# Mutating a nanobody against a Pseudoalteromonas regulatory protein

The target, a two-component system regulatory protein from Pseudoalteromonas tunicata, or possibly one domain of it: MIKINEVRYIAAIGNYSRIYFSTHSPMNYSSLQKIEQRFDATQFFRINRQQLVNLHYVTAIESWITGGFKITLTCGTELEVSRRQTNHFKQLLNL

The starting nanobody: QVQLVESGGGLVQPGRSLRLSCAASGYTGSFLYSAWYRQAPGKQRELVASIRGIDLIEYADSVKGRFTISRDNGKNTVYLQMNSLKPEDTAVYYCNVGANIYWGQGTQVTVSS

Modelled complex:
């Protein structure tokens, strides 16, 4: 059983995924695409090909030199919103 | 480099309203965590209200139904609408963004007859 509100982000590992909680990151034997279909799009957002982020854990957003965004999570982790995802991300957040 | 400026505090009678504003400058991005804290004399700083993500809002029990937090991402500004003010709301109110990284200088709110 996955406690959705405790998930910070999820990353693809081959055909599987790794779910990042605050202190542990277990493997999940479903693909990132399959997991993405199950989650609420207003809470979890696909930021690039490899990662799905829980927006409740994002504290700050800034433009990044690659043309996308850098996002900072509550734990200090920094992730990148790809250029492909940038327009949808802006619309979602009214930026 | 990042500066937070609170405004809107003051002295008001019980039952009246105030609207606090906190404008962030010197940051080219946006904050998805924004909060208001308050500290009364001799008390610890306490969370009053927070916004995270798109629309996850939390309030202290003592202010629910009376206070409303809101945010304007285009202006990098967070607001606190304070209605039905009580003497117990007297405190210095602080703006916090980016979780615990950036804090304002505080604005005094005094509710007294």
């Amino acid at each position: 059983m996955i406690k959705i509100n405790e998930v910070r982000y999820i990353a693809a590992i081959g055909n599987y995924s790794r779910i990042y909680f605050s202190t542990h990151s277990p493997m999940n034997y479903s693909s990132l695409q399959k997991i993405e279909q199950r989650f609420d799009a207003t809470q979890f957002f696909r930021i690039n090909r490899q990662q799905l982020v829980n927006l409740h854990y994002v504290t700050a957003i800034e433009s990044w030199i690659t043309g996308g965004f850098k996002i900072t999570l509550t734990c200090g982790t920094e992730l990148e919103v790809s250029r492909r995802q940038t327009n949808h991300f802006k619309q979602l957040l009214n930026l | 480099q990042v500066q937070l400026v609170e405004s809107g505090g003051g002295l008001v009678q019980p039952g009246r309203s105030l609207r606090l504003s906190c404008a962030a400058s010197g940051y080219t991005g946006s904050f998805l965590y924004s909060a208001w804290y308050r500290q009364a004399p001799g008390k610890q700083r306490e969370l009053v209200a927070s916004i995270r993500g798109i629309d996850l809002i939390e309030y202290a029990d003592s202010v629910k139904g009376r206070f409303t937090i809101s945010r304007d991402n285009g202006k990098n500004t967070v607001y606190l609408q304070m209605n039905s003010l009580k003497p117990e709301d007297t405190a210095v109110y602080y703006c916090n963004v980016g979780a615990n990284i950036y804090w304002g200088q505080g604005t005094q709110v005094t509710v007294s007859s």

The site centers on a target strand running from T59 to E62, with helical residues L55, H56, L92 and L93 and loop residues such as T74, N94 and L95 nearby. The binder's CDR1 lies along this strand, making backbone hydrogen bonds from S30 to target I61 and from L32 and Y33 to target T59. CDR2 meets the helices, and framework residue N73 reaches target L93 and L95.

Numbering is sequential along each chain and follows no antibody scheme. Each round mutates the best design so far, called the parent. All structures and outcomes are computed, and none is confirmed by experiment.

## Round 1: I54->L + L56->I

In CDR2, I54 rests against target T42, L55 and L92, and the binder's L56 against target H56. Exchanging these isomers is computed to be unfavorable. The contacts survive and L54 adds target L93, so they do not explain the loss.

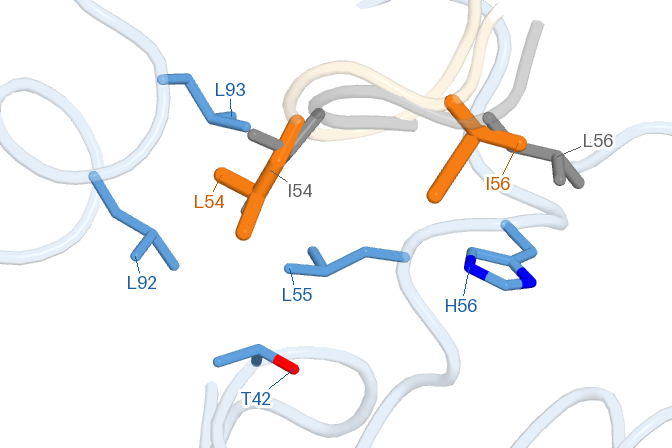
I54->L + L56->I near target T42, L55, H56, L92 and L93, with old side chains gray, new ones orange and target residues blue. Only one of the repeated predictions is pictured each time, with dashes for its possible hydrogen bonds; the discussion ignores those that don't recur across predictions.

## Round 2: Y27->F + L32->R

Within CDR1, Y27 touches target A60, while L32 sits among target V58, T59, I61 and L93. The pair is predicted to be severely damaging, and the model cannot place the binder reliably. A charge in that largely nonpolar patch is a plausible cause, though the missing tyrosine hydroxyl may also matter.

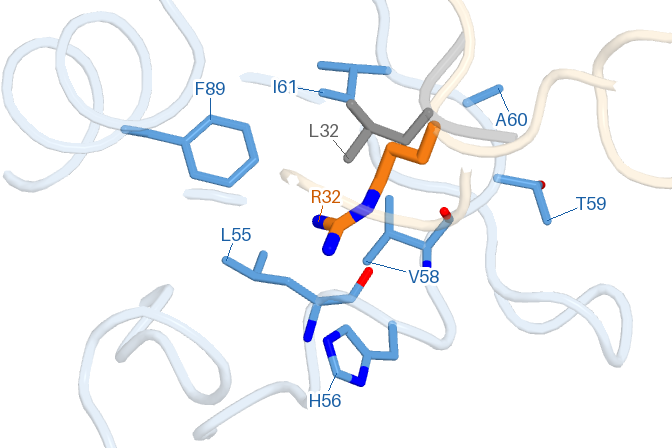
L32->R, with the variant laid onto the parent's pose, near target V58, T59, A60 and I61.

## Round 3: S30->A + G53->A + G98->A + I101->K

S30 bonds through its backbone to target I61. G53 in CDR2 grazes target L55 and H56; in CDR3, G98 grazes target T59 and I101 has no stable partner. This variant is more likely to bind, by the model, and becomes the parent.

A30 keeps the backbone bond and the binder's A99 now meets target T74, although L32 loses target L93 and I54 loses target T42 and L92. Replacing glycines may stiffen the loops, but no single mutation can be credited.

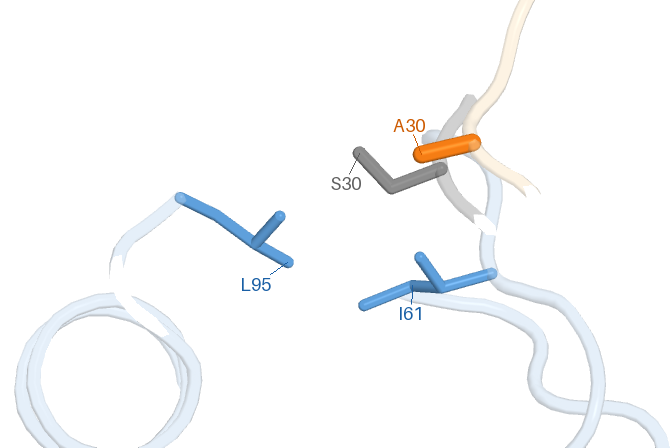
S30->A beside target I61 and L95.

## Round 4: A30->K + L32->F + Y33->H + I54->L

A30 bonds to target I61, L32 covers target V58, T59 and I61, Y33 holds target T59, and I54 touches target L55. The set is predicted to be harmful. Yet the backbone bonds persist, F32 reaches target L93 and L95, and L54 adds target H56. Touching more residues evidently does not ensure a better fit.

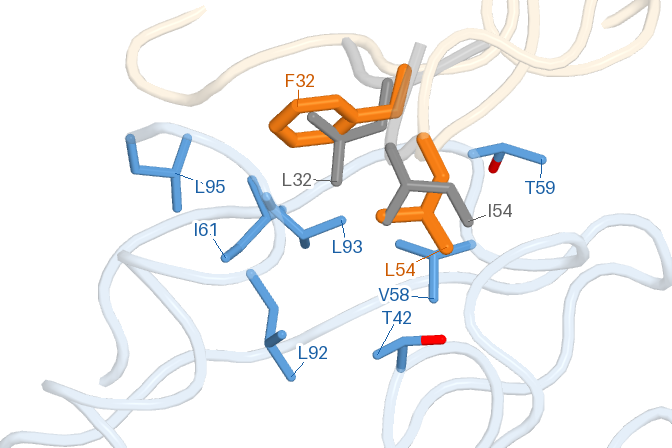
L32->F + I54->L among target T42, V58, T59, I61, L92, L93 and L95.

## Round 5: Y27->F + Y33->W + R52->L + A98->V

Y27 lies against target A60 and E62, Y33 and more faintly A98 meet target T59, and R52 in CDR2 hydrogen-bonds to the backbone of target H56. By the model, the result is far less likely to bind. No dependable pose emerges. Leucine's side chain cannot replace arginine's hydrogen bond, one of several possible causes.

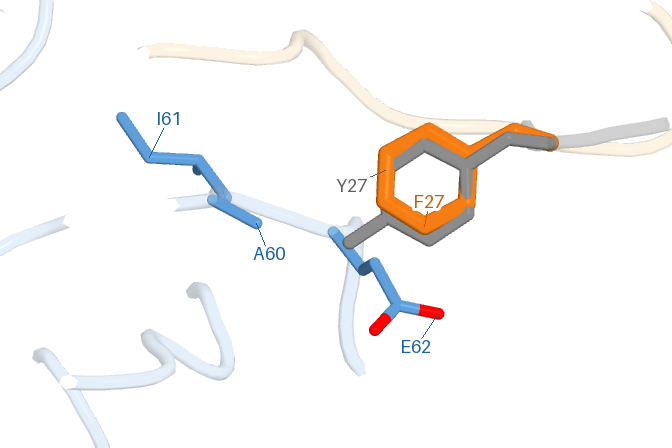
Y27->F beside target A60, I61 and E62.

## Round 6: G29->L + A99->L

G29 in CDR1 only brushes target I61 and E62, and A99 touches target T74. Two leucines here are computed to be strongly unfavorable. L29 reaches target I61 and F69, and L99 stays at target T74. The loop may need glycine's backbone freedom more than it needs new packing.

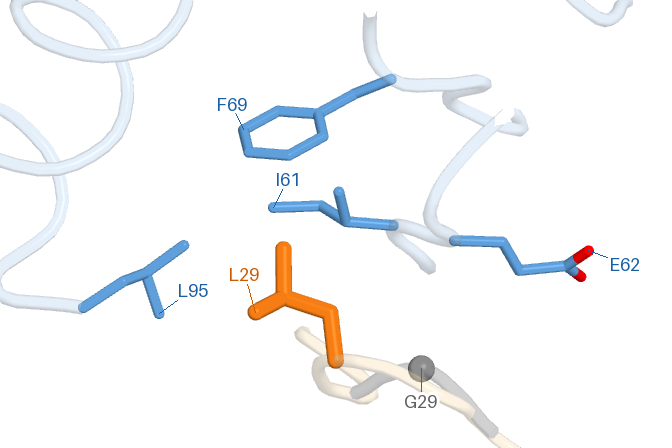
G29->L near target I61, E62, F69 and L95.

## Round 7: L32->G + Y33->V + L56->V + A98->N

L32 and Y33 grip the strand around target T59, A98 skims that residue, and the binder's L56 leans on target H56. These mutations are predicted to be damaging.

The pose shifts: G32 and V56 keep only faint contact, and the bond from A30 to target I61 disappears. New hydrogen bonds form from N98 and Y27 to target I61 and from T28 to target S63, but apparently do not make up for the lost fit.

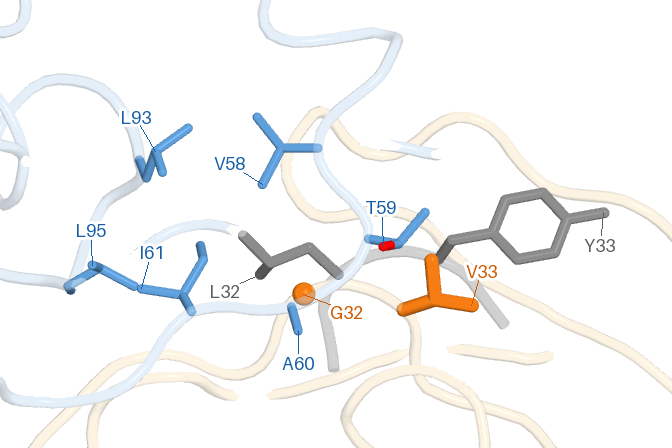
L32->G + Y33->V near target V58, T59, A60 and I61.

## Round 8: G29->D + L56->I

G29 lies close to target I61 and E62, and the binder's L56 contacts target H56. The model makes this variant much less likely to bind and leaves its placement uncertain. Aspartate may be repelled by target E62, but losing glycine is an explanation that also fits round 6.

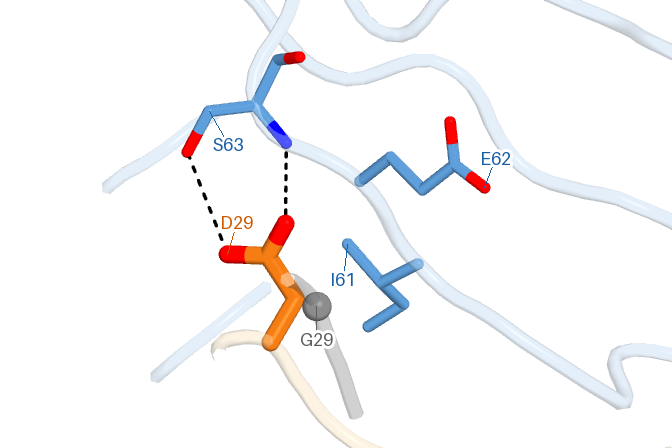
G29->D beside target I61, E62 and S63.

## Round 9: G29->I + F31->H + Y33->H + I54->F

G29 and F31 lightly touch the target strand, Y33 bonds to target T59, and I54 meets target L55. The combination is predicted to be very harmful. No reliable complex is found, so blame cannot be assigned, although glycine 29 is again among the residues removed.

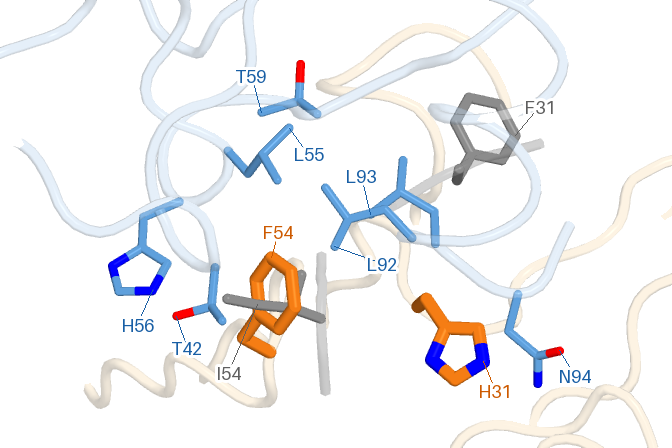
I54->F + F31->H near target T42, L55, H56, T59, L92 and L93.

## Round 10: L32->F + A53->N + I54->P + A99->N

L32 covers target V58, T59 and I61, A53 and I54 lie by target L55, and A99 touches target T74. Changing all four is computed to be highly unfavorable, with no trustworthy pose. Proline restricts the backbone and could distort CDR2, but its effect is not isolated.

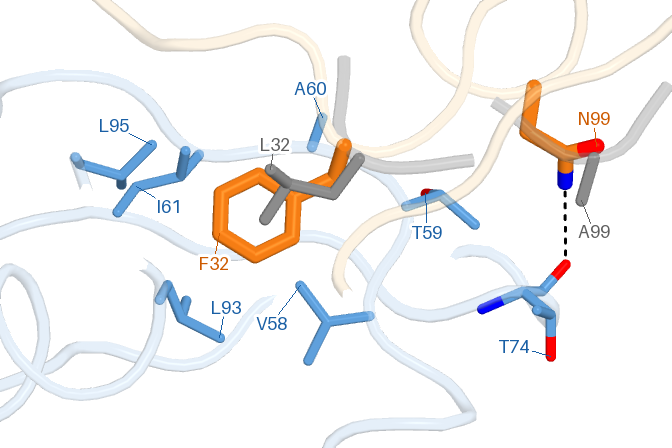
L32->F + A99->N near target V58, T59, I61, T74 and L93.

## Round 11: L56->R + A99->D

The binder's L56 lies against target H56, and A99 against target T74. The pair is predicted to be advantageous and is carried forward. R56 only grazes target H56, whereas D99 hydrogen-bonds to target T74 and also touches target T59. A carboxylate suits a threonine hydroxyl, which suggests a reason for the gain, though R56 may contribute.

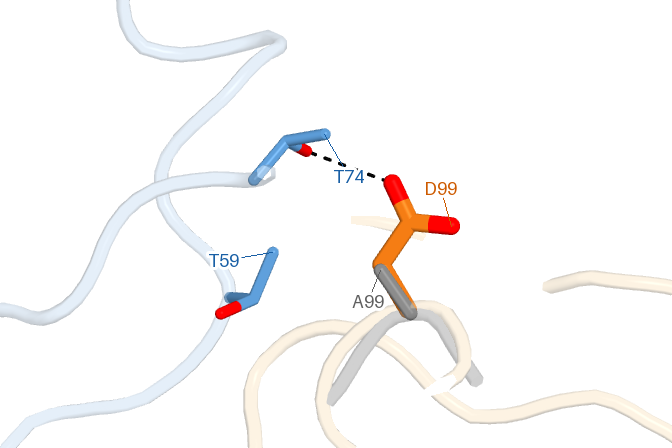
A99->D beside target T59 and T74.

## Round 12: F31->Y + R52->K

F31 touches target A60, and R52 bonds to the backbone of target H56. These conservative mutations are predicted to be severely harmful. Y31 keeps its contact, K52 bonds to target H56 itself instead of its backbone, and Y27 gains a bond to target I61. Arginine's backbone bond may be important, or the added hydroxyl at 31 may fit poorly.

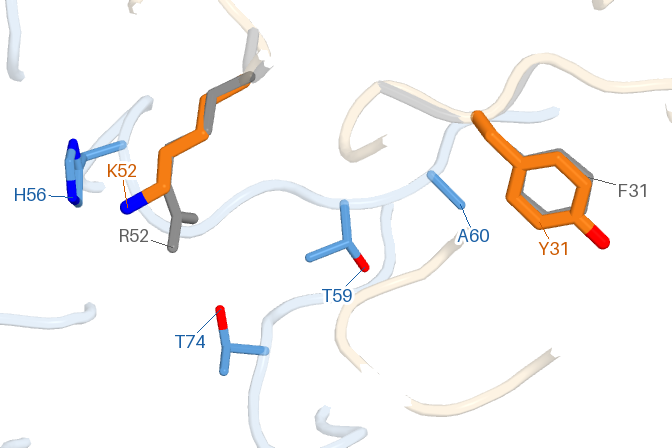
F31->Y + R52->K near target H56, T59, A60 and T74.

## Round 13: Y27->S + L32->I

Y27 covers target A60 and E62, and L32 spans target V58 to I61. This variant is far less likely to bind, by the model. S27 has no lasting contact, while I32 adds target L95 and CDR2 gains packing. Losing the tyrosine is a likely cost, though isoleucine's different branching may matter too.

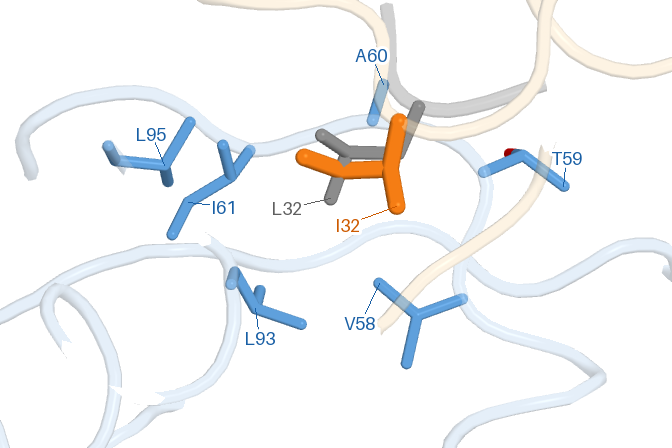
L32->I among target V58, T59, A60, I61, L93 and L95.

## Round 14: T28->S + A30->I

In CDR1, T28 just reaches target E62, and A30 makes the backbone bond to target I61. The mutations are computed to be favorable, and both enter the parent. S28 hydrogen-bonds to target E62 and I30 preserves the backbone bond, while L32 loses target V58. The new hydrogen bond may explain the gain, but the pair is not tested separately.

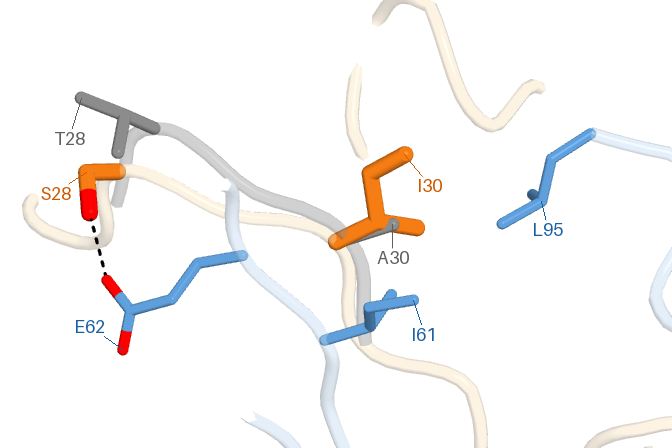
T28->S + A30->I beside target I61, E62 and L95.

## Round 15: I30->L + Y33->K

I30 and Y33 pair with the strand at target I61 and T59, respectively. Replacing them is predicted to be damaging. Both backbone bonds remain, L30 adds packing against target I61, and I54 gains target L55, so the contacts offer no clear reason.

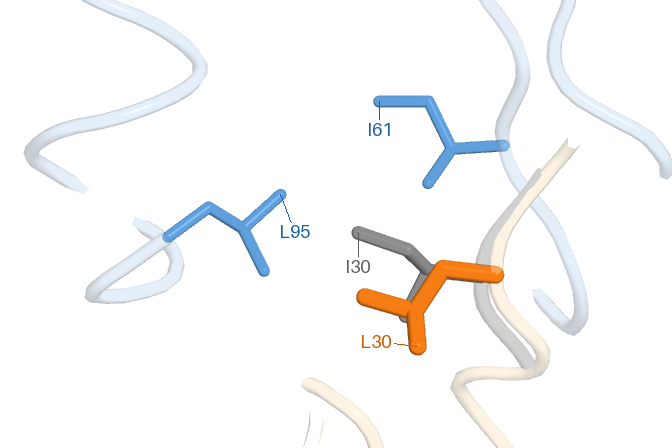
I30->L beside target I61 and L95.

## Round 16: R52->Y + D55->E

R52 bonds to the backbone of target H56, and the binder's D55, also in CDR2, bonds to target N94. The model rates this variant less likely to bind. E55 keeps its bond, but Y52 merely rests against target H56, and L32 loses its packing with target T59. As in round 12, the missing backbone bond is a plausible cost.

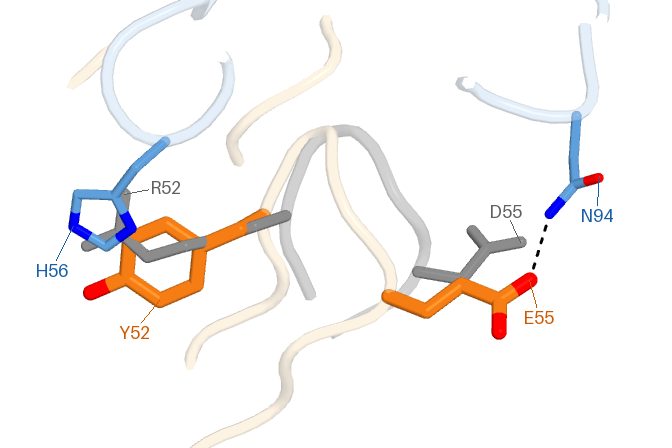
R52->Y + D55->E beside target H56 and N94.

## Round 17: G29->R + L32->A

G29 skims target I61 and E62, and L32 lies over target T59, A60 and I61. The change is computed to be strongly unfavorable. R29 forms a salt bridge with target E62 and A32 stays on the strand, but S28 loses its bond to target E62 and Y27 leaves target A60. Since nonpolar, acidic and basic replacements all accompany large predicted losses, glycine itself probably matters at 29.

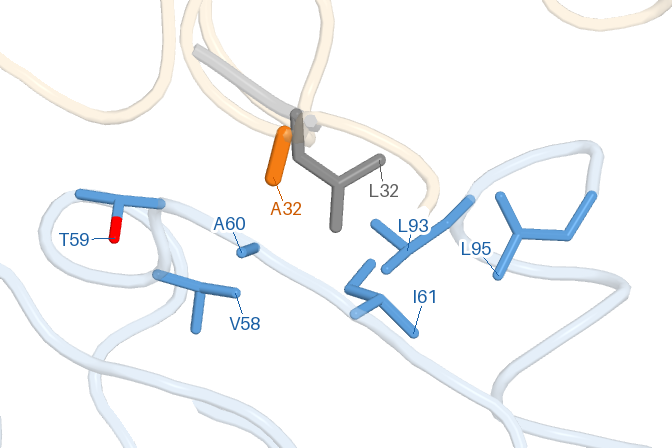
L32->A near target V58, T59, A60 and I61.

## Round 18: S28->Y + I54->N

S28 bonds to target E62, and I54 touches target L92. This pair is predicted to be harmful. Y28 finds no steady partner, and N54 contacts target L55 instead of L92. The lost hydrogen bond and a polar amide among leucines could each contribute.

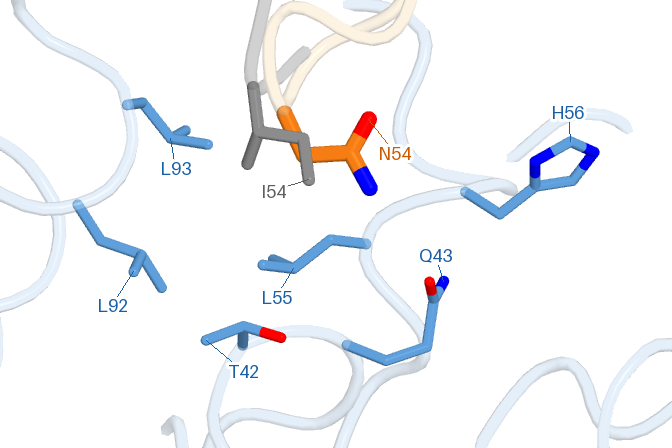
I54->N near target T42, L55, H56, L92 and L93.

## Round 19: Y27->D + L32->I + Y33->W + D55->N

Y27, L32 and Y33 line the target strand from T59 to E62, and the binder's D55 bonds to target N94. The set is predicted to be highly damaging, and the model settles on no credible pose. Disturbing several strand contacts at once, including the tyrosine at 27, may be the cause.

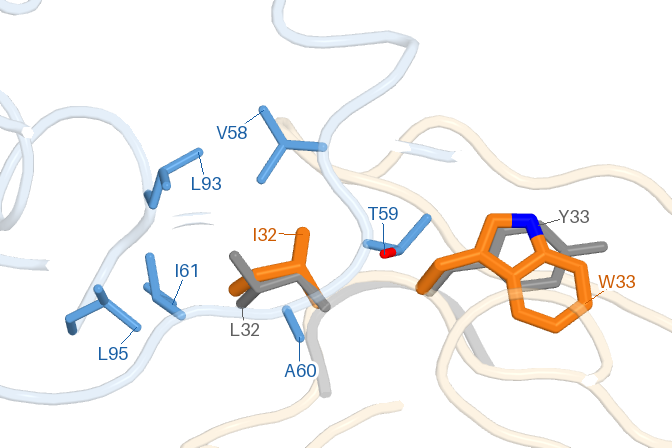
L32->I + Y33->W near target V58, T59, A60 and I61.

## The final design

The best design is the one from round 14: QVQLVESGGGLVQPGRSLRLSCAASGYSGIFLYSAWYRQAPGKQRELVASIRAIDRIEYADSVKGRFTISRDNGKNTVYLQMNSLKPEDTAVYYCNVADNKYWGQGTQVTVSS

Relative to the start, it carries T28->S + S30->I + G53->A + L56->R + G98->A + A99->D + I101->K. By the model it is far more likely to bind, and its interface is predicted with confidence.

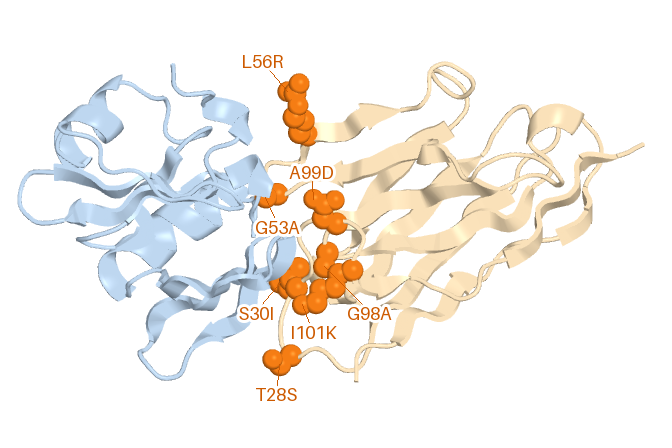
The whole final complex, with the target pale blue, the binder pale orange and side chains that differ from the start as orange spheres.

## What this target wants from a binder

The predictions favor a CDR1 paired with the target strand through backbone bonds from binder position 30 to target I61 and from 32 and 33 to target T59. They favor keeping Y27 and F31 over target A60, glycine at 29, leucine at 32 against the strand, and tyrosine at 33. Isoleucine at 30 belongs to the best design, although that position works largely through its backbone.

Around this core, the model favors short polar side chains with a hydrogen-bonding partner: S28 for target E62, D55 for target N94 and D99 for target T74. In CDR2 it also prefers arginine at 52 for the backbone of target H56 and nonpolar isoleucine at 54 beside target L92. Framework N73 stays against target L95.

The predictions argue against replacing G29, Y27 or R52, and against changing the size, branching or charge of L32, even when new contacts appear. Every round combines mutations, so these preferences are inferences from recurring patterns, and none is established for a single residue.